# Shaping a minibinder against a cystatin domain

A histidine on a short helical turn marks one edge of this binding site, next to a proline and a leucine. From there the surface runs across valine-bearing strands and their connecting loop to a glycine-rich stretch near the N-terminus. The target is a cystatin domain-containing protein from Eumetazoa, and the binder is a helical minibinder of 81 residues.

Target sequence: MLRGGIGEVKPATPEVQELCNQLKADAEKHSGENYDEFVALEYKTQVVAGTNYFIKVCVGSESYIHLRVYQPLPHTKQPPQLSSCQMSKAKHDEISYF

Starting binder: EKSIREILESFRRYAMKTLKENGFSEEDALYTVDQLEEDIREAIAGMSEEEALEKLEEYIEEQKEFVEEIIEQFKAQLASQ

The predicted pose of the binder on its target:
């Protein structure tokens, strides 16, 4: 269960939603879309030197994407970074590590 | 004789010491160890105390190995700057 440093899926929190809000513009640039809805639903984390977040985001009616976000260690004072996106996800697609 | 709480406290002391000896600040080490401990707590959630105690040694060993991996990542980050 613990191998790979990967946590269980959890429902999104206000803190996770804020991470998504900070990276919305980057996600739009990647996809070429303008998202009117950008609501985090659930996520997993991976402990690294910092934190990797894997977040399921609703971007419209039956439209979902998964974000991979890296939050550097606190001492760096660096904002979260969008590492990767997966587009065209379904509501019930399991969050994978990518 | 050792409780789940005592075992997790021992893991915290080990992980904190190991990370700080390898250059993590107190703040960074706390940030990291809190997540590692939470992952253990989530893994044993819903188990009886007897089941948790049986699994805990294995989970602790896995997390100790992961502390070493995190240290390698940290050093690689420093070297790339």
């Amino acid at each position: 269960m613990l191998r790979g440093g990967i946590g269980e899926v959890k429902p999104a929190t206000p803190e996770v939603q804020e991470l998504c809000n900070q990276l919305k513009a980057d996600a739009e640039k990647h996809s070429g879309e303008n998202y009117d809805e950008f609501v985090a639903l659930e996520y997993k984390t991976q402990v690294v030197a910092g934190t990797n977040y894997f977040i399921k985001v609703c971007v419209g009616s039956e439209s979902y994407i998964h974000l991979r976000v890296y939050q550097p260690l606190p001492h760096t004072k660096q904002p979260p970074q969008l590492s990767s996106c997966q587009m065209s996800k379904a509501k019930h697609d399991e969050i994978s590590y990518f | 004789e050792k409780s789940i709480r005592e075992i997790l406290e021992s893991f915290r002391r080990y992980a904190m010491k190991t990370l700080k000896e390898n250059g993590f600040s107190e703040e960074d080490a706390l940030y990291t160890v809190d997540q590692l401990e939470e992952d253990i707590r989530e893994a044993i959630a819903g188990m009886s105390e007897e089941e948790a105690l049986e699994k805990l040694e294995e989970y602790i060993e896995e997390q100790k190995e992961f502390v070493e991996e995190i240290i390698e990542q940290f050093k690689a980050q420093l070297a790339s700057q």

Every structure and binding effect here is computed: plausible, but never measured. Each round tests a mutation in the incumbent, the best design so far.

## Around the rim of the site

The binder's E42, on helix 2, lies against the target's K10 and forms a salt bridge with it. Would E42D be expected to raise or lower binding? Neither; binding would likely stay about the same, and E42 is kept. The shorter aspartate preserves the salt bridge but gives up the side-chain packing, which seems to contribute little.

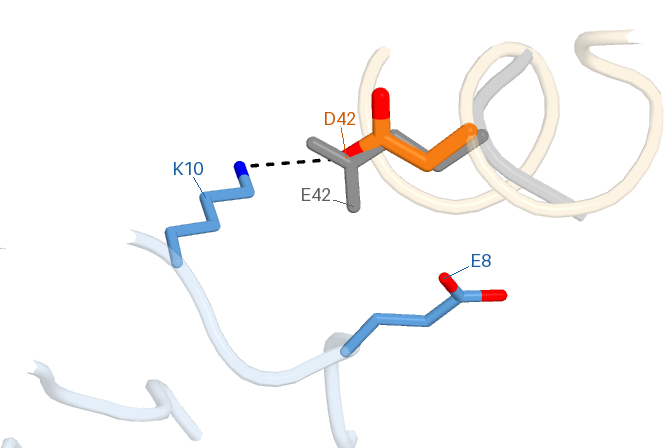
Close-up of E42D, with the old side chain in gray, the new one in orange and the target's E8 and K10 in blue. Each close-up shows one of several predicted models, with close polar atoms joined by dashes; the description keeps to bonds found in a majority of the models.

In a binder loop, F24 rests against the target's L73. Does F24M hurt predicted binding? No, it is essentially unchanged, and the incumbent stands. Methionine only grazes L73, so a flexible, nonpolar side chain can apparently stand in for the ring without matching its contact.

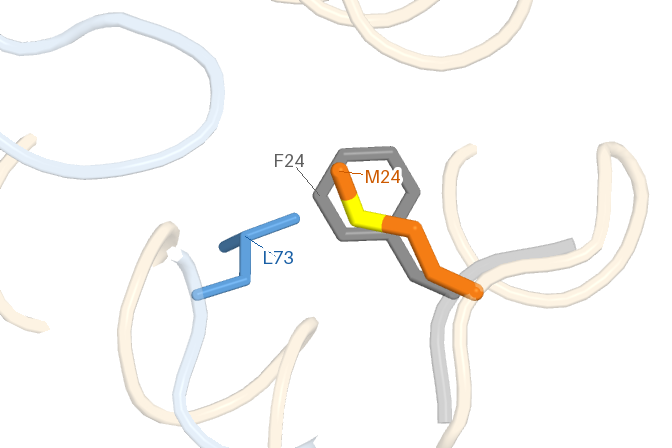
Close-up of F24M beside the target's L73.

On the binder's helix 3, Q77 hydrogen-bonds to the target's Y70 and to the backbone of A49. Does Q77F compromise binding in the model? Yes, and the mutation is dropped. Phenylalanine finds no lasting contact, and the binder's Y31 also loses touch with the target's L73. The likely cause is that a hydrocarbon ring cannot replace the hydrogen bonds of an amide.

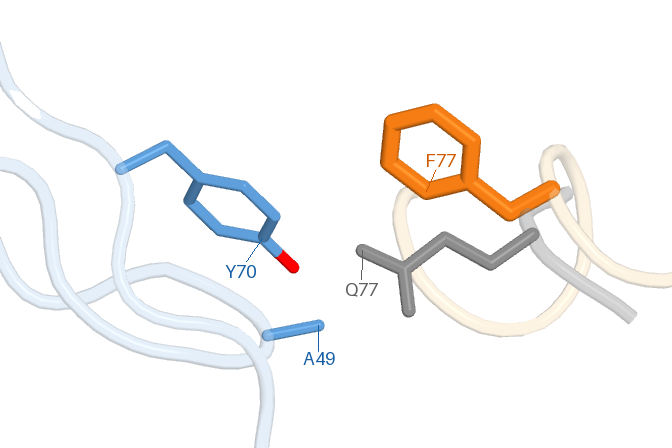
Close-up of Q77F with the target's A49 and Y70.

Earlier in the same helix, Q63 leans on the target's L2. Does the Q63N variant gain or lose predicted affinity? It gains, and becomes the incumbent, so later rounds carry N63. Asparagine is one methylene shorter and makes no persistent contact with the target. The contacts do not explain the gain, though it suggests that touching L2 from this position is dispensable.

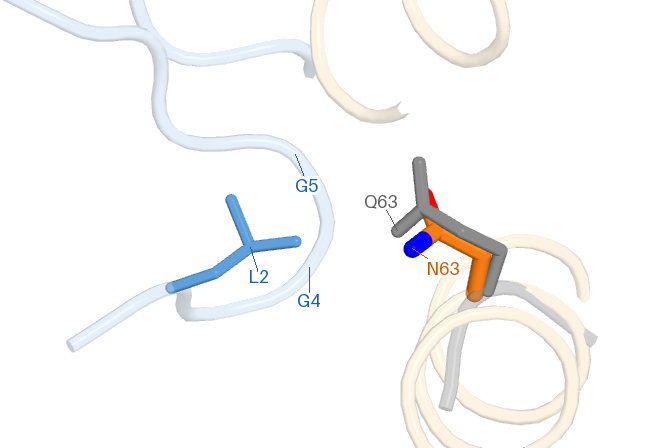
Close-up of Q63N near the target's L2, G4 and G5.

## Helix 2 and the histidine turn

The binder's D28 sits against the target's L73 and H75, hydrogen-bonding to both the side chain and the backbone of the histidine. Relative to the incumbent, should D28L raise or lower binding? Lower it, most likely, and by a wide margin, so D28 stays. The model can no longer place the binder with confidence. Leucine is close to aspartate in shape but cannot accept hydrogen bonds, which suggests that the polar link to H75 anchors this end of the interface.

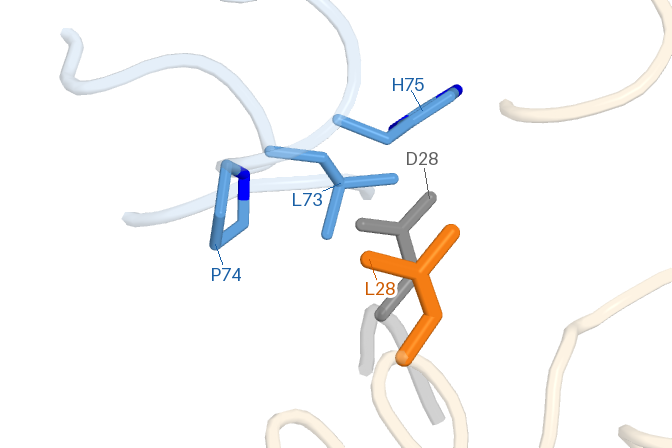
Close-up of D28L with the target's L73, P74 and H75.

One turn along, the binder's Y31 covers the target's G50, L73 and P74 and hydrogen-bonds to T51. Does Y31L hurt binding? Yes, the predicted damage is severe, and the tyrosine is retained. Leucine reaches only P74. Tyrosine probably suits this spot because its broad ring spans neighboring loops while its hydroxyl reaches the threonine, although this round cannot separate the two roles.

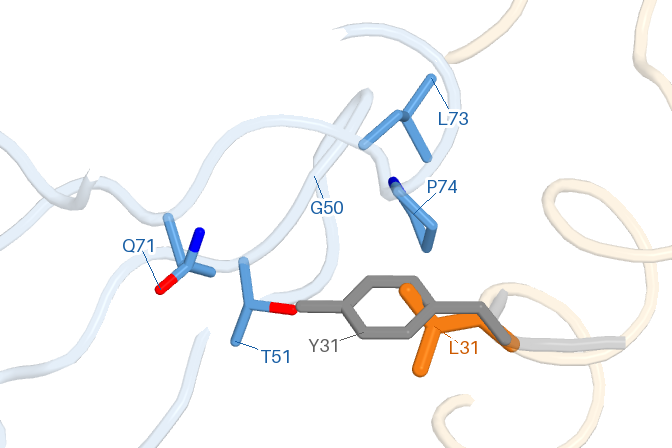
Close-up of Y31L among the target's G50, T51, Q71, L73 and P74.

## Beside the target's K10 and L73

Back at the binder's E42, the glutamate still packs and pairs with the target's K10. Does reversing its charge with E42R compromise binding? No, predicted binding is intact, though no better, and E42 remains. Arginine lies alongside K10 without a salt bridge, and the incumbent's bridge from E38 to that lysine disappears too. Together with E42D, this suggests that charge pairing here counts for little, as is common where water competes for the charges.

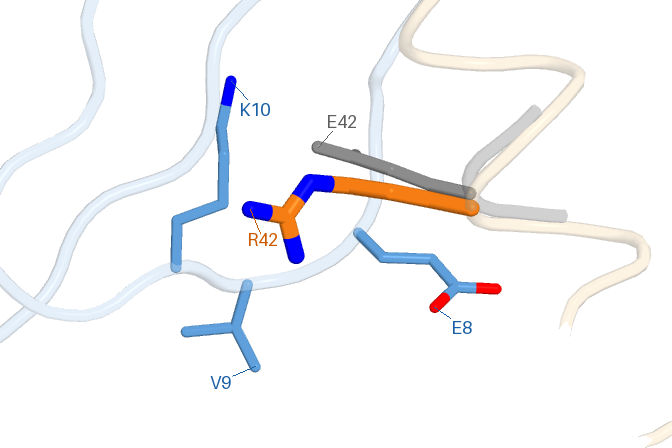
Close-up of E42R with the target's E8, V9 and K10.

F24Y adds a hydroxyl to the binder ring that touches the target's L73. Does this variant gain or lose affinity against the incumbent? It loses predicted affinity and is set aside. Tyrosine still meets L73, but the binder's I70 parts from the target's V47 and A49, and its Q73 no longer rests on V48. Accommodating the hydroxyl may nudge helix 3 away from the target.

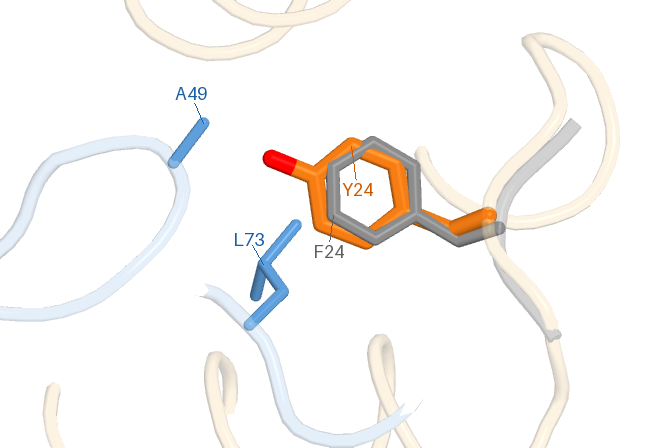
Close-up of F24Y next to the target's A49 and L73.

F24W puts a larger ring system in place of that same phenylalanine against L73. Would it be expected to raise or lower binding? Lower it sharply, most likely, so it is not adopted. Tryptophan touches the target's A49 as well as L73, and the binder gains packing from Q35 to T51 and from F74 to H75. However, its Q77 loses the hydrogen bond to the A49 backbone, and its E38 loses the bridge to K10. The bulk probably shifts how the binder sits, and added contacts do not make up for that.

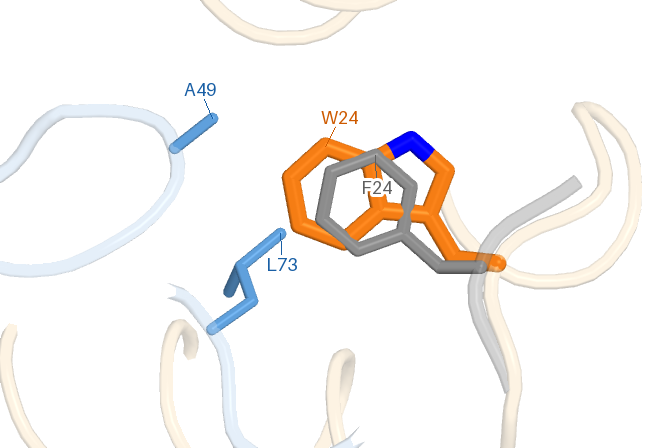
Close-up of F24W with the target's A49 and L73.

F24E exchanges the ring's nonpolar contact with L73 for a charged side chain. Does it hurt modelled binding? Yes, and F24 is kept. Glutamate makes no stable contact, and the binder's I70 again leaves the target's V47 and A49. Since only methionine is tolerated among these replacements, the position seems to need a nonpolar side chain no bulkier than phenylalanine.

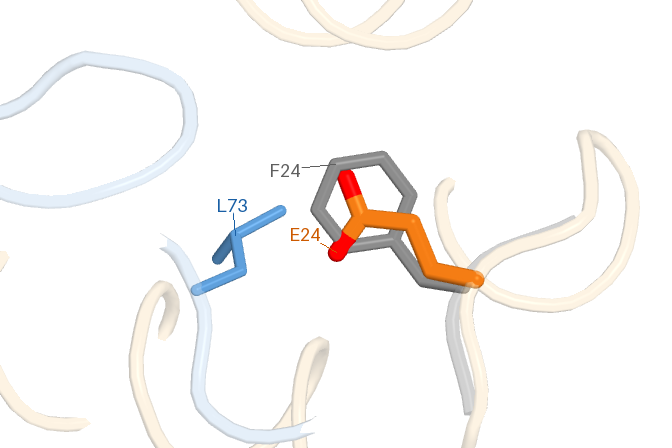
Close-up of F24E near the target's L73.

## The valine patch and the histidine

The binder's I70, on helix 3, nestles against the target's V47, V48 and A49. Does I70E compromise binding? Yes, heavily, according to the prediction, and the mutation is discarded. No reliable bound arrangement emerges. A carboxylate on this greasy patch would have to shed water without finding a countercharge, which is the likely cost.

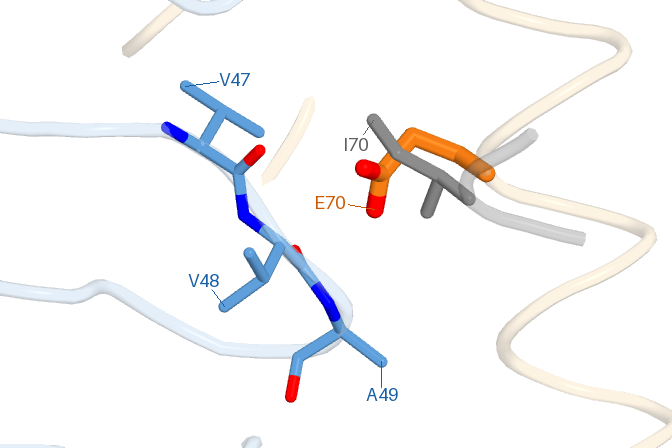
Close-up of I70E with the target's V47, V48 and A49.

D28E lengthens the binder's aspartate, which touches the target's L73 and hydrogen-bonds to H75, while keeping its charge. Does the variant gain or lose predicted affinity? It loses a great deal, so D28 stays. Glutamate still touches L73 and H75, but the hydrogen bonds are gone. The binder's F24 and E27 lose hold of L73 and P74, respectively, and its Q77 releases the A49 backbone, although F74 picks up A49. Taken with D28L, this points to a need for hydrogen-bond acceptors at just the reach of aspartate.

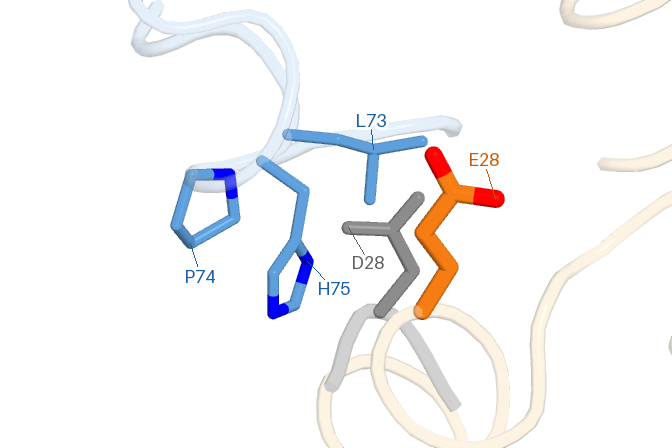
Close-up of D28E beside the target's L73, P74 and H75.

I70L swaps the binder's isoleucine for its isomer over the target's V47, V48 and A49. Should that raise or lower binding? Lower it, most likely, and the incumbent is unchanged. Leucine keeps the valines but misses A49, and the binder's F24 slips off the target's L73. With size and hydrophobicity conserved, the position of the branch appears to matter for the fit.

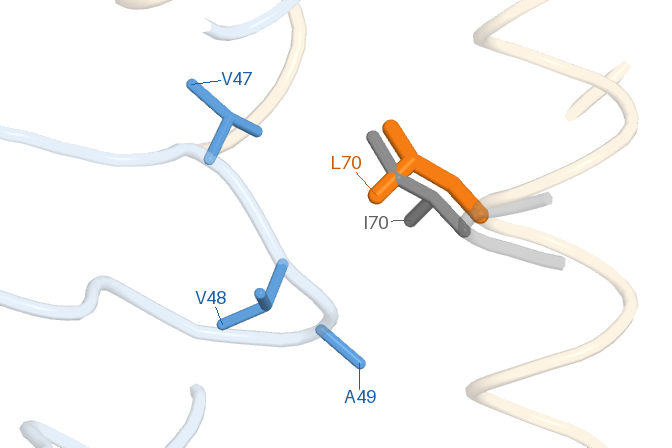
Close-up of I70L against the target's V47, V48 and A49.

I70Q offers a neutral amide to the same valines and alanine that isoleucine covers. Does it hurt binding? Yes, the computed loss is large, and I70 is retained. As with glutamate, the binder's placement becomes uncertain. Charge alone therefore seems not to be the problem: the patch appears to reject polar groups, and among nonpolar ones to prefer isoleucine's shape to leucine's.

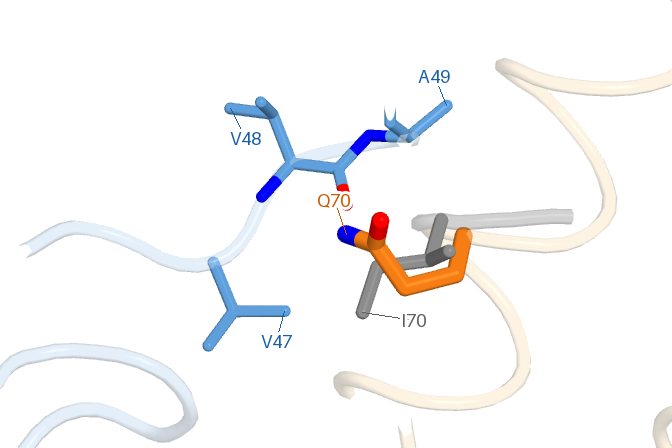
Close-up of I70Q with the target's V47, V48 and A49.

## The strand face and the glycine-rich loop

The binder's Q35, on helix 2, touches the target's V47 and hydrogen-bonds to T51. Does Q35W compromise predicted binding? Yes, so the glutamine stays. Tryptophan keeps both interactions and adds packing against the target's T45 and T51, so the contacts do not account for the loss. The rigid ring may simply fit less comfortably than a slender, flexible side chain.

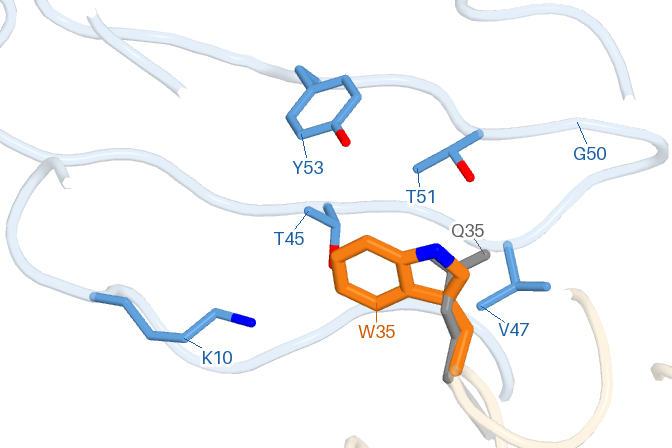
Close-up of Q35W among the target's K10, T45, V47, G50, T51 and Y53.

A turn further on, the binder's D39 only brushes the target's L2, G5, I6, G7, T45 and V47. Does the D39H variant gain or lose affinity compared with the incumbent? It gains predicted affinity and takes over as the incumbent. Histidine hydrogen-bonds to T45 and to the backbone of G5 and G7, and settles against I6, G7 and T45. Glycines leave their backbone accessible, which probably suits a flat ring able to both donate and accept hydrogen bonds.

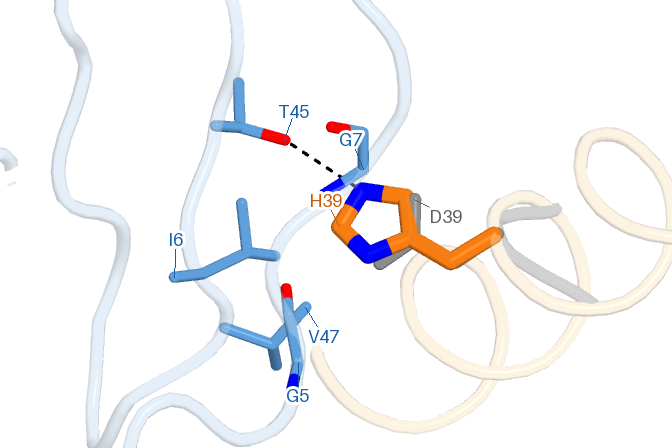
Close-up of D39H with the target's G5, I6, G7, T45 and V47.

## What the target asks of a binder

The best design overall carries Q63N and D39H. Its predicted binding is far better than that of the starting design, and its interface is modelled with confidence.

Final binder: EKSIREILESFRRYAMKTLKENGFSEEDALYTVDQLEEHIREAIAGMSEEEALEKLEEYIEENKEFVEEIIEQFKAQLASQ

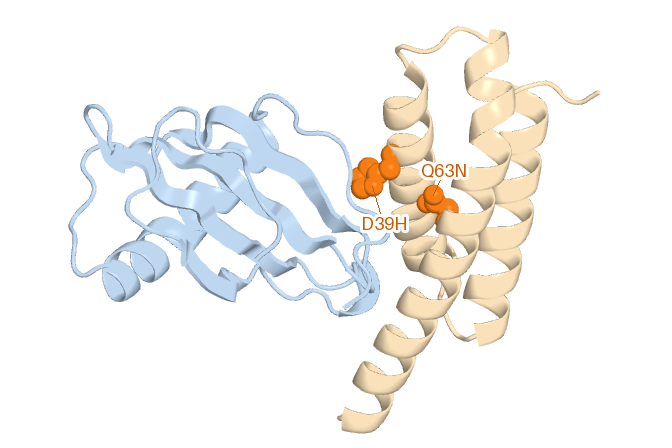
The whole final complex, with the target in pale blue, the binder in pale orange and the side chains that differ from the start as orange spheres.

The predictions favor an interface carried by the binder's D28, Y31 and I70. Position 28 wants a short acid that hydrogen-bonds to the target's H75. Position 31 wants tyrosine, spanning the target's G50, L73 and P74 and bonding to T51. Position 70 wants isoleucine on the target's V47, V48 and A49.

Around that core, they favor histidine at binder position 39 for the glycine-rich loop and T45, glutamine at 35 and 77 for their hydrogen bonds, and phenylalanine or methionine at 24 beside L73. Asparagine is preferred to glutamine at 63, for reasons that remain unclear, while position 42 tolerates either charge.

The changes to avoid, on these predictions, are polar groups on the valine patch, a longer or nonpolar side chain at 28, leucine at 31 or 70, added bulk or polarity at 24, and large aromatic rings in place of the glutamines at 35 and 77.